# Designing an antibody Fv against a DUF951 domain-containing protein

The target is a DUF951 domain-containing protein from Clostridiales bacterium.

Target sequence: MPLPLSVGEKVKMKKKHPCGGDVFTLQRVGADIRASCDTCGSHIRMPRRDFEKRIKKIEGAEVNSSPDRGKELEKGAD

Starting Fv (heavy chain H: and light chain L:, each numbered sequentially): VH: QVQLVQSGAEVRKPGASVKVSCKASGDSFSDYIYSWVRQAPGQGLEWMGSILPARDSTAYAQKFQGRVTITADESTSTAYMELSSLRSEDTAIYYCAREDDSKDALDSWGKGTLVTVSS VL: DIQMTQSPSTLSASIGDRVTITCRASEGIYDFLAWYQQKPGKAPKLLIYKATSLESGAPSRFSGSGSGTDFTLTISSLQPDDFATYYCQQLYQSPGTFGGGTKLEIK

In silico complex, binder last:
Amino acid sequence: MPLPLSVGEKVKMKKKHPCGGDVFTLQRVGADIRASCDTCGSHIRMPRRDFEKRIKKIEGAEVNSSPDRGKELEKGAD
Amino acid sequence: QVQLVQSGAEVRKPGASVKVSCKASGDSFSDYIYSWVRQAPGQGLEWMGSILPARDSTAYAQKFQGRVTITADESTSTAYMELSSLRSEDTAIYYCAREDDSKDALDSWGKGTLVTVSS
Amino acid sequence: DIQMTQSPSTLSASIGDRVTITCRASEGIYDFLAWYQQKPGKAPKLLIYKATSLESGAPSRFSGSGSGTDFTLTISSLQPDDFATYYCQQLYQSPGTFGGGTKLEIK
């Protein structure tokens, strides 16, 4: 049963990225996850099940990153 | 299907900068990743960086960190790559390419922009 | 960074031959591996995505296999149009590194 993950959410991963960062922002949520490291911008992809196992904590979505942004975040499907 | 139309060939001297454009035709420009890949004469392909315009999310190869800037203009559906402090070894064809969201691969490529850096 | 080791760097073959080209990742990349074909003076063209899926319009004589660290591109019966340079690329994590290429030449 998949975790309720959404595009734009930030997750703290159990292992740090080589740059030292451990918080990632979800960019695509589906059968595979694509996420970017908040510290260095590197992207990573992996199967959703394996990604979920590596999550330490779901930290929530970034809010109001642009004052005039009206775009709805893309929702992923499993 | 997307078409990627790149700006024309450029000649620069060492120490200058160059900015290459990549105009995408098609829907949803902002929702796809656009990557920049270069190829020096007779050499292989080298990934430089990428942008996801909808999130203004960029990633750069460490080799180019500090010299390359990748941007996007959503109103014109155009991605840009600017490379500064040019050296002769930066002479290459610079490609833009788009990742298909379902393939996780560069399925559409521009024709390339030749940048020549000569002393 | 993930190193992509592609072999051989040059391959000479005859029309009708079965050809294999290998690509090895320095760490596990699941199936996030693409193969590209490039002819002189042209942009690369996607051939295989997700290690094994044939791109629309690519000839069925091309196939990809592997997962994890070891990947193979196979041409079952070489045709004249197949003489080109082939590259693998990992798309598991940034930077999306390419293999060094395999130039496939007519024997």

All structures and effects on binding described here are computed predictions, not measurements.

## 1. H:R55→N

H:R55, in CDR-H2, rests against target Q27. Swapping it for asparagine is predicted to be harmless but no real gain, so the starting design remains the parent. The shorter side chain only grazes Q27, suggesting that this contact contributes little.

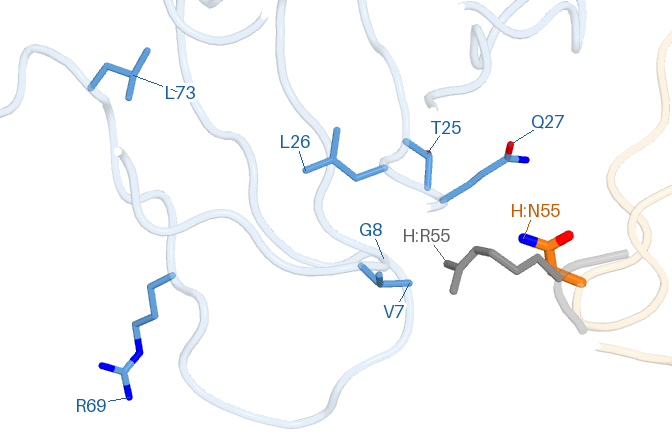
H:R55→N near target V7, G8 and Q27, with the old side chain gray, the new one orange and target residues blue. In every panel, a dashed line is a polar contact in that particular model; the text counts only contacts that most of the models share.

## 2. L:Y92→G

L:Y92, in CDR-L3, lies against target I44 and R45 and forms a main-chain hydrogen bond with R45. The calculation disfavors glycine here. The Fv docks differently, with L:G92 merely brushing target G30, A31, R48 and R49. Losing the ring and loosening the backbone probably weakens the loop's hold on the target strand.

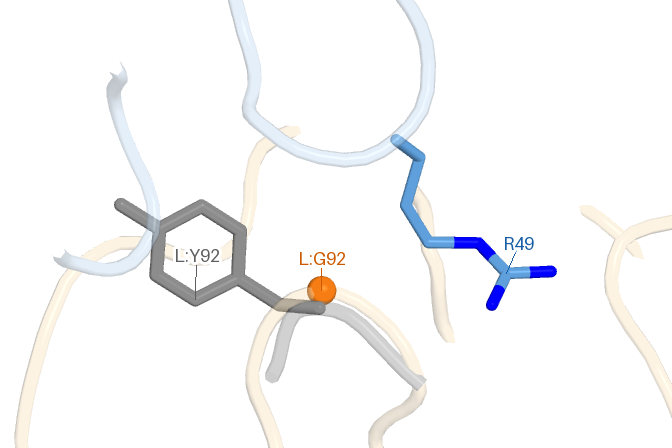
L:Y92→G in an overlay with target R49.

## 3. L:Y92→W

This time the tyrosine covering target I44 and R45 becomes tryptophan. The substitution is predicted to be very harmful, and no reliable complex emerges. Aromaticity alone seems insufficient: the site may need tyrosine's particular size and shape.

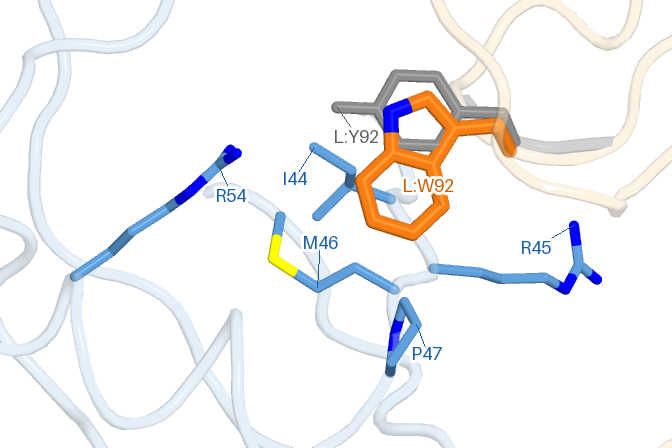
L:Y92→W overlaid beside target I44, R45 and M46.

## 4. L:L91→F

L:L91 hydrogen-bonds to target R45 through its backbone. Phenylalanine is strongly disfavored by the calculation, which cannot place the Fv with confidence. A backbone bond could in principle survive the swap, so the contacts do not explain this. Perhaps leucine's side chain helps shape CDR-L3.

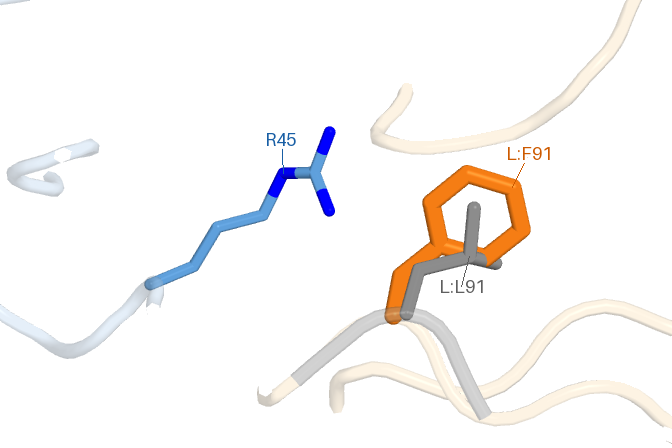
L:L91→F overlaid beside target R45.

## 5. L:F32→I

The ring of L:F32, in CDR-L1, sits against target D32, R45 and M46. Isoleucine is predicted to be severely harmful, leaving the docking uncertain. Although hydrophobic, it lacks the broad, flat face that probably suits this patch.

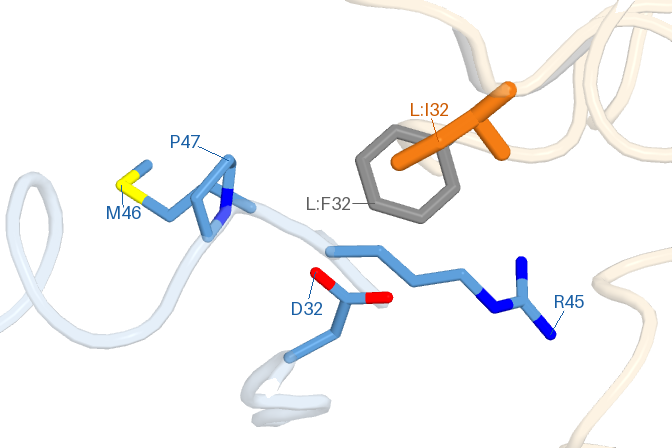
L:F32→I overlaid beside target D32, R45, M46 and P47.

## 6. H:S30→G

H:S30, in CDR-H1, has no consistent contact with the target. The calculation is indifferent to glycine here, and the parent stays. H:G30 makes no lasting contact either. H:I33 picks up packing with target H43, without apparent benefit.

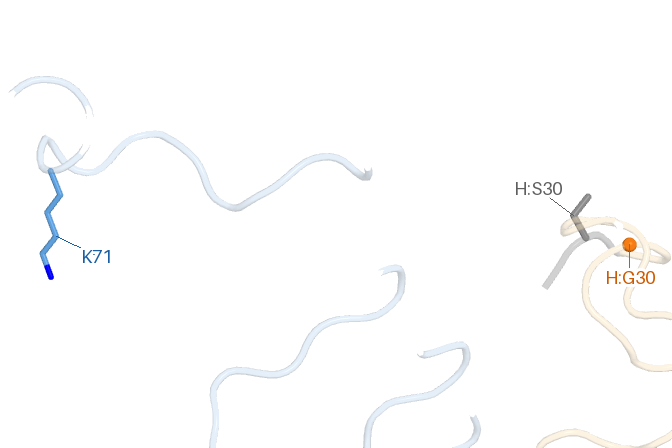
H:S30→G shown with target K71.

## 7. H:R55→T / H:D104→R / L:S94→T

H:R55 touches target Q27, and H:D104, in CDR-H3, forms salt bridges with target R28 and R45. L:S94 contacts target S42 and hydrogen-bonds to the backbone of H43.

Together the substitutions are heavily disfavored by the calculation, with no dependable binding mode. The charge reversal at H:D104 is the natural suspect, since it would put an arginine beside two others, but this variant cannot separate the three effects.

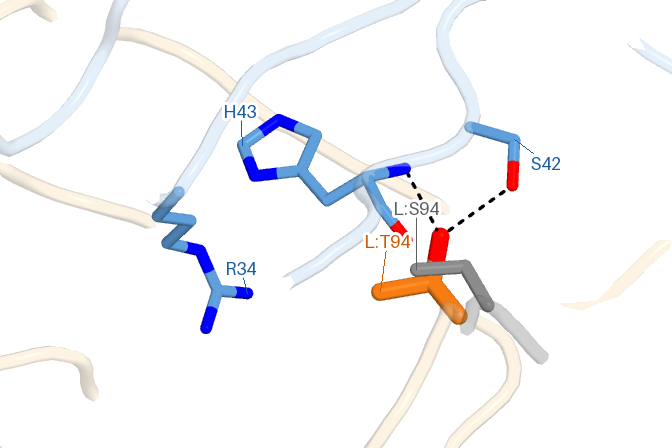
L:S94→T beside target R34, S42 and H43.

## 8. L:S94→K

Here lysine alone replaces the serine that sits against target S42 and pairs with the H43 backbone. This is predicted to be very harmful, and the model settles on no convincing complex. A long, positive side chain may fit poorly where the two backbones meet, especially on an arginine-rich surface.

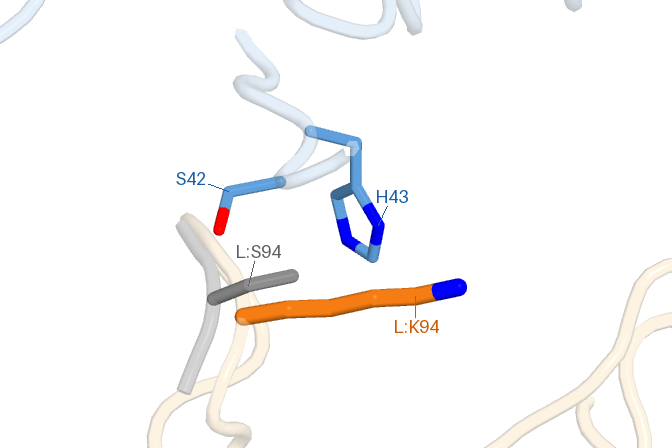
L:S94→K beside target S42 and H43.

## 9. H:E99→Q / L:K50→H / L:S94→Q

H:E99 forms a salt bridge with target R45, L:K50 forms one with target D32, and L:S94 lies along target S42 and H43. The calculation strongly disfavors the combination and gives no trustworthy pose. Removing two charge pairs could explain it, as could a longer side chain at L:94. The individual effects are unresolved.

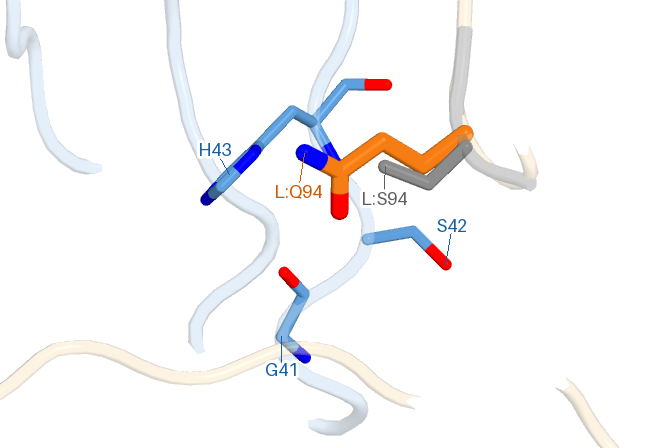
L:S94→Q overlaid beside target G41, S42 and H43.

## 10. L:F32→W

The phenylalanine against target D32, R45 and M46 now becomes tryptophan. This is predicted to be helpful, and the variant becomes the parent.

L:W32 keeps all three contacts and also reaches target P47. Elsewhere, L:S94 gains a hydrogen bond to target H43, and H:D104 no longer sits close to the like-charged target D32. Taken with the isoleucine result, this suggests that the patch rewards a broad aromatic surface.

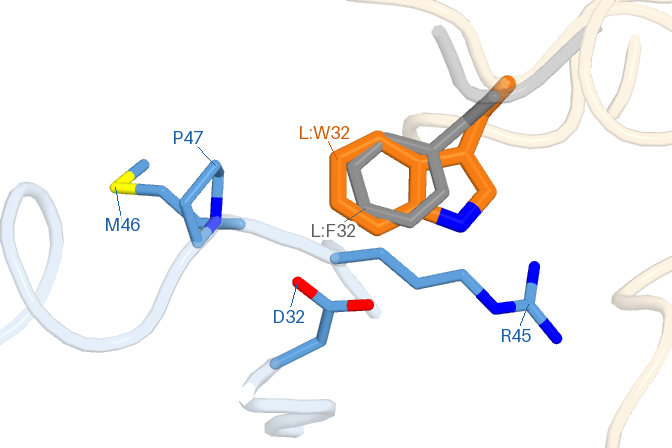
L:F32→W beside target D32, R45, M46 and P47.

## 11. H:R55→F

In the current parent, H:R55 only skims target V7, G8, L26 and Q27. Phenylalanine is disfavored by the calculation. The Fv shifts to another pose, where H:F55 contacts target M13, K15, H17, F24, I44, M46 and R54, with a backbone hydrogen bond to R54. An exposed hydrophobic ring may encourage a competing arrangement that serves the whole interface less well.

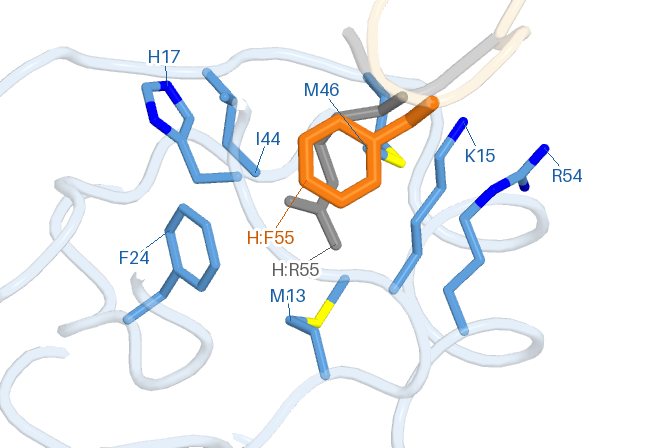
H:R55→F in an overlay with target M13, F24, I44, M46 and R54.

## 12. L:L91→G

Glycine replaces the leucine whose backbone bonds to target R45. The substitution is predicted to be highly harmful, with no well-defined complex. Since both phenylalanine and glycine fare badly, leucine probably has the right bulk to hold this backbone in position.

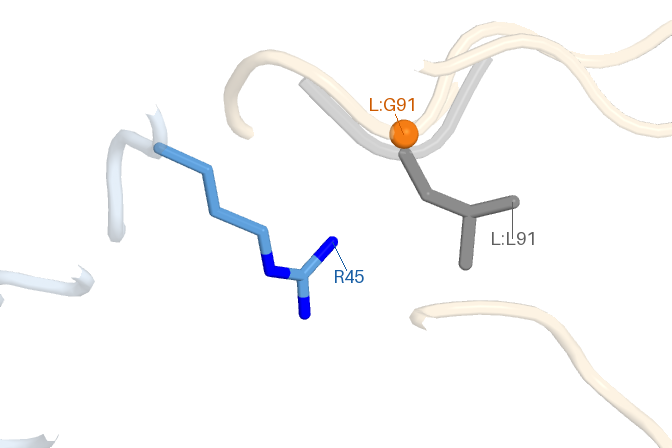
L:L91→G beside target R45.

## 13. L:S94→T

The parent's L:S94 touches target S42 and hydrogen-bonds to H43, including its backbone. The calculation favors threonine, which is carried forward alongside L:W32.

L:T94 preserves the backbone bonds and now packs against H43, while the S42 contact and the additional H43 hydrogen bond drop out. Threonine stays small, keeps a hydroxyl and suits strand-like geometry, which may explain the gain. It also looks an unlikely culprit in variant 7, although the parent there was different.

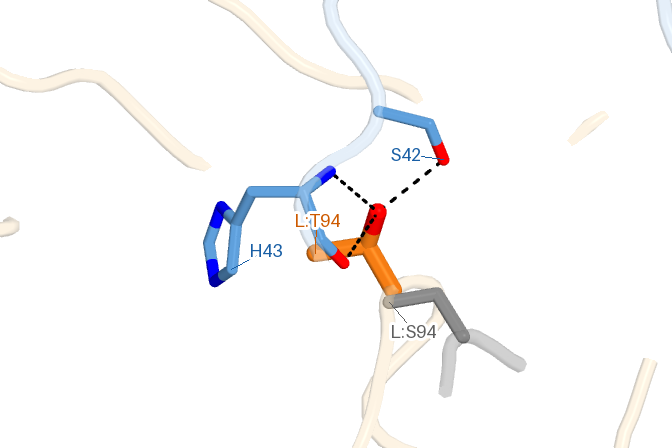
L:S94→T beside target S42 and H43.

## 14. H:D31→G / H:S57→T / L:G96→E

Neither H:D31 nor L:G96 contacts the target consistently, while H:S57 hydrogen-bonds to target Q27. The trio is predicted to be helpful, and all three substitutions enter the parent.

H:G31 remains without a stable contact, and H:T57 trades the Q27 bond for packing against target G41. L:E96, in CDR-L3, adds a hydrogen bond to target H43 and a salt bridge with R45. That charge pair is a plausible source of the gain, but none of the three was tested alone.

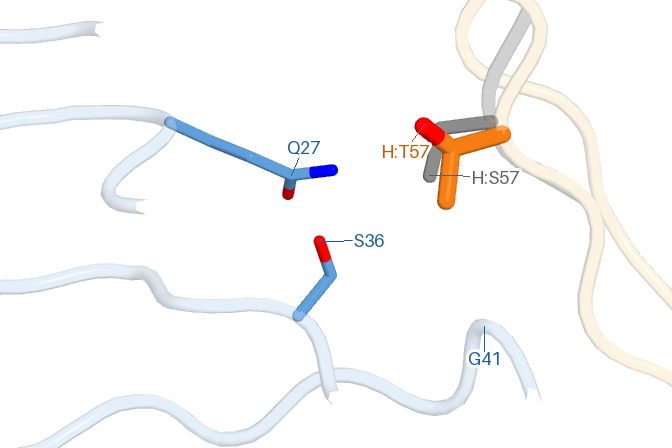
H:S57→T shown with target Q27, S36 and G41.

## 15. H:S50→K

H:S50, in CDR-H2, makes only glancing contact with target H43. Lysine is strongly disfavored by the calculation, so the parent stands.

H:K50 packs against H43 and hydrogen-bonds to it, but brings a positive charge close to target R45. H:R55 regains packing on target Q27, while H:T57 loses target G41, L:T94 loses a hydrogen bond that it makes to target S42 in this parent, and L:E96 loses its bond to H43. Repulsion and disturbed neighbors likely outweigh the new contacts.

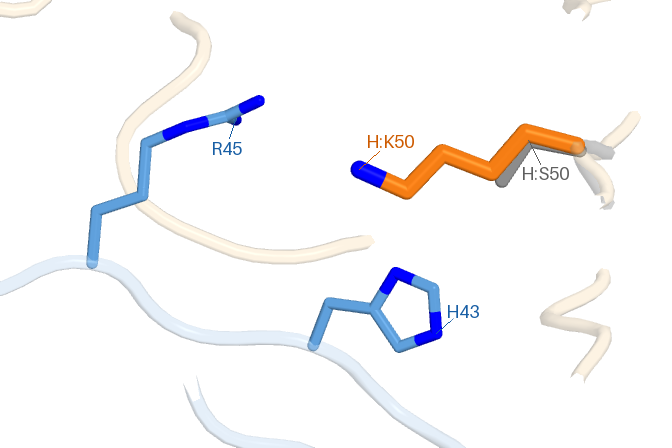
H:S50→K in an overlay with target H43 and R45.

## What this target wants

The best design is variant 14, carrying H:D31→G / H:S57→T / L:F32→W / L:S94→T / L:G96→E. Its interface is modelled with confidence, and its predicted binding is far better than that of the starting Fv.

Final sequence: VH: QVQLVQSGAEVRKPGASVKVSCKASGDSFSGYIYSWVRQAPGQGLEWMGSILPARDTTAYAQKFQGRVTITADESTSTAYMELSSLRSEDTAIYYCAREDDSKDALDSWGKGTLVTVSS VL: DIQMTQSPSTLSASIGDRVTITCRASEGIYDWLAWYQQKPGKAPKLLIYKATSLESGAPSRFSGSGSGTDFTLTISSLQPDDFATYYCQQLYQTPETFGGGTKLEIK

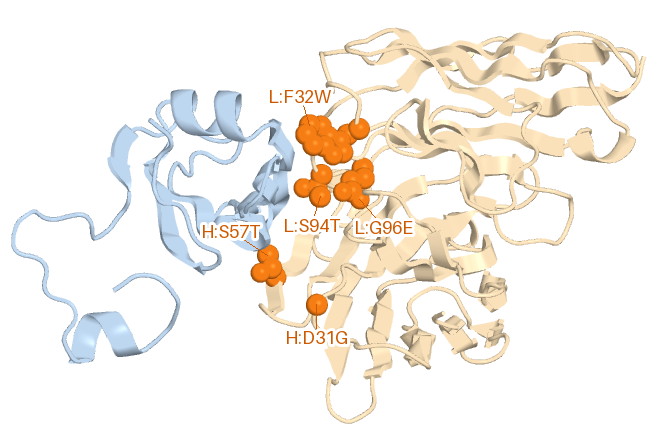
The final complex, with the target pale blue, the Fv pale orange and side chains that differ from the start as orange spheres.

The predictions favor acidic side chains facing the target's arginines. H:E99, H:D104 and L:E96 converge on target R45, H:D101 and H:D104 pair with R28, and H:D101 also reaches R34. L:K50 supplies the opposite charge for target D32.

They also favor CDR-L3 lying along the target's S42–R45 strand, with leucine at L:91, tyrosine at L:92 and a small hydroxyl residue, preferably threonine, at L:94. Beside it, CDR-L1 does best with a large aromatic at L:32 covering target R45, M46 and P47, while L:Y30 packs on M46 and P47 and hydrogen-bonds to D50.

The calculations argue against positive charge near target R45, long side chains at L:94, resizing L:91 or L:92, and losing the ring at L:32. H:30 accepts glycine and H:55 accepts asparagine, but phenylalanine at H:55 leads to a different, less favored pose.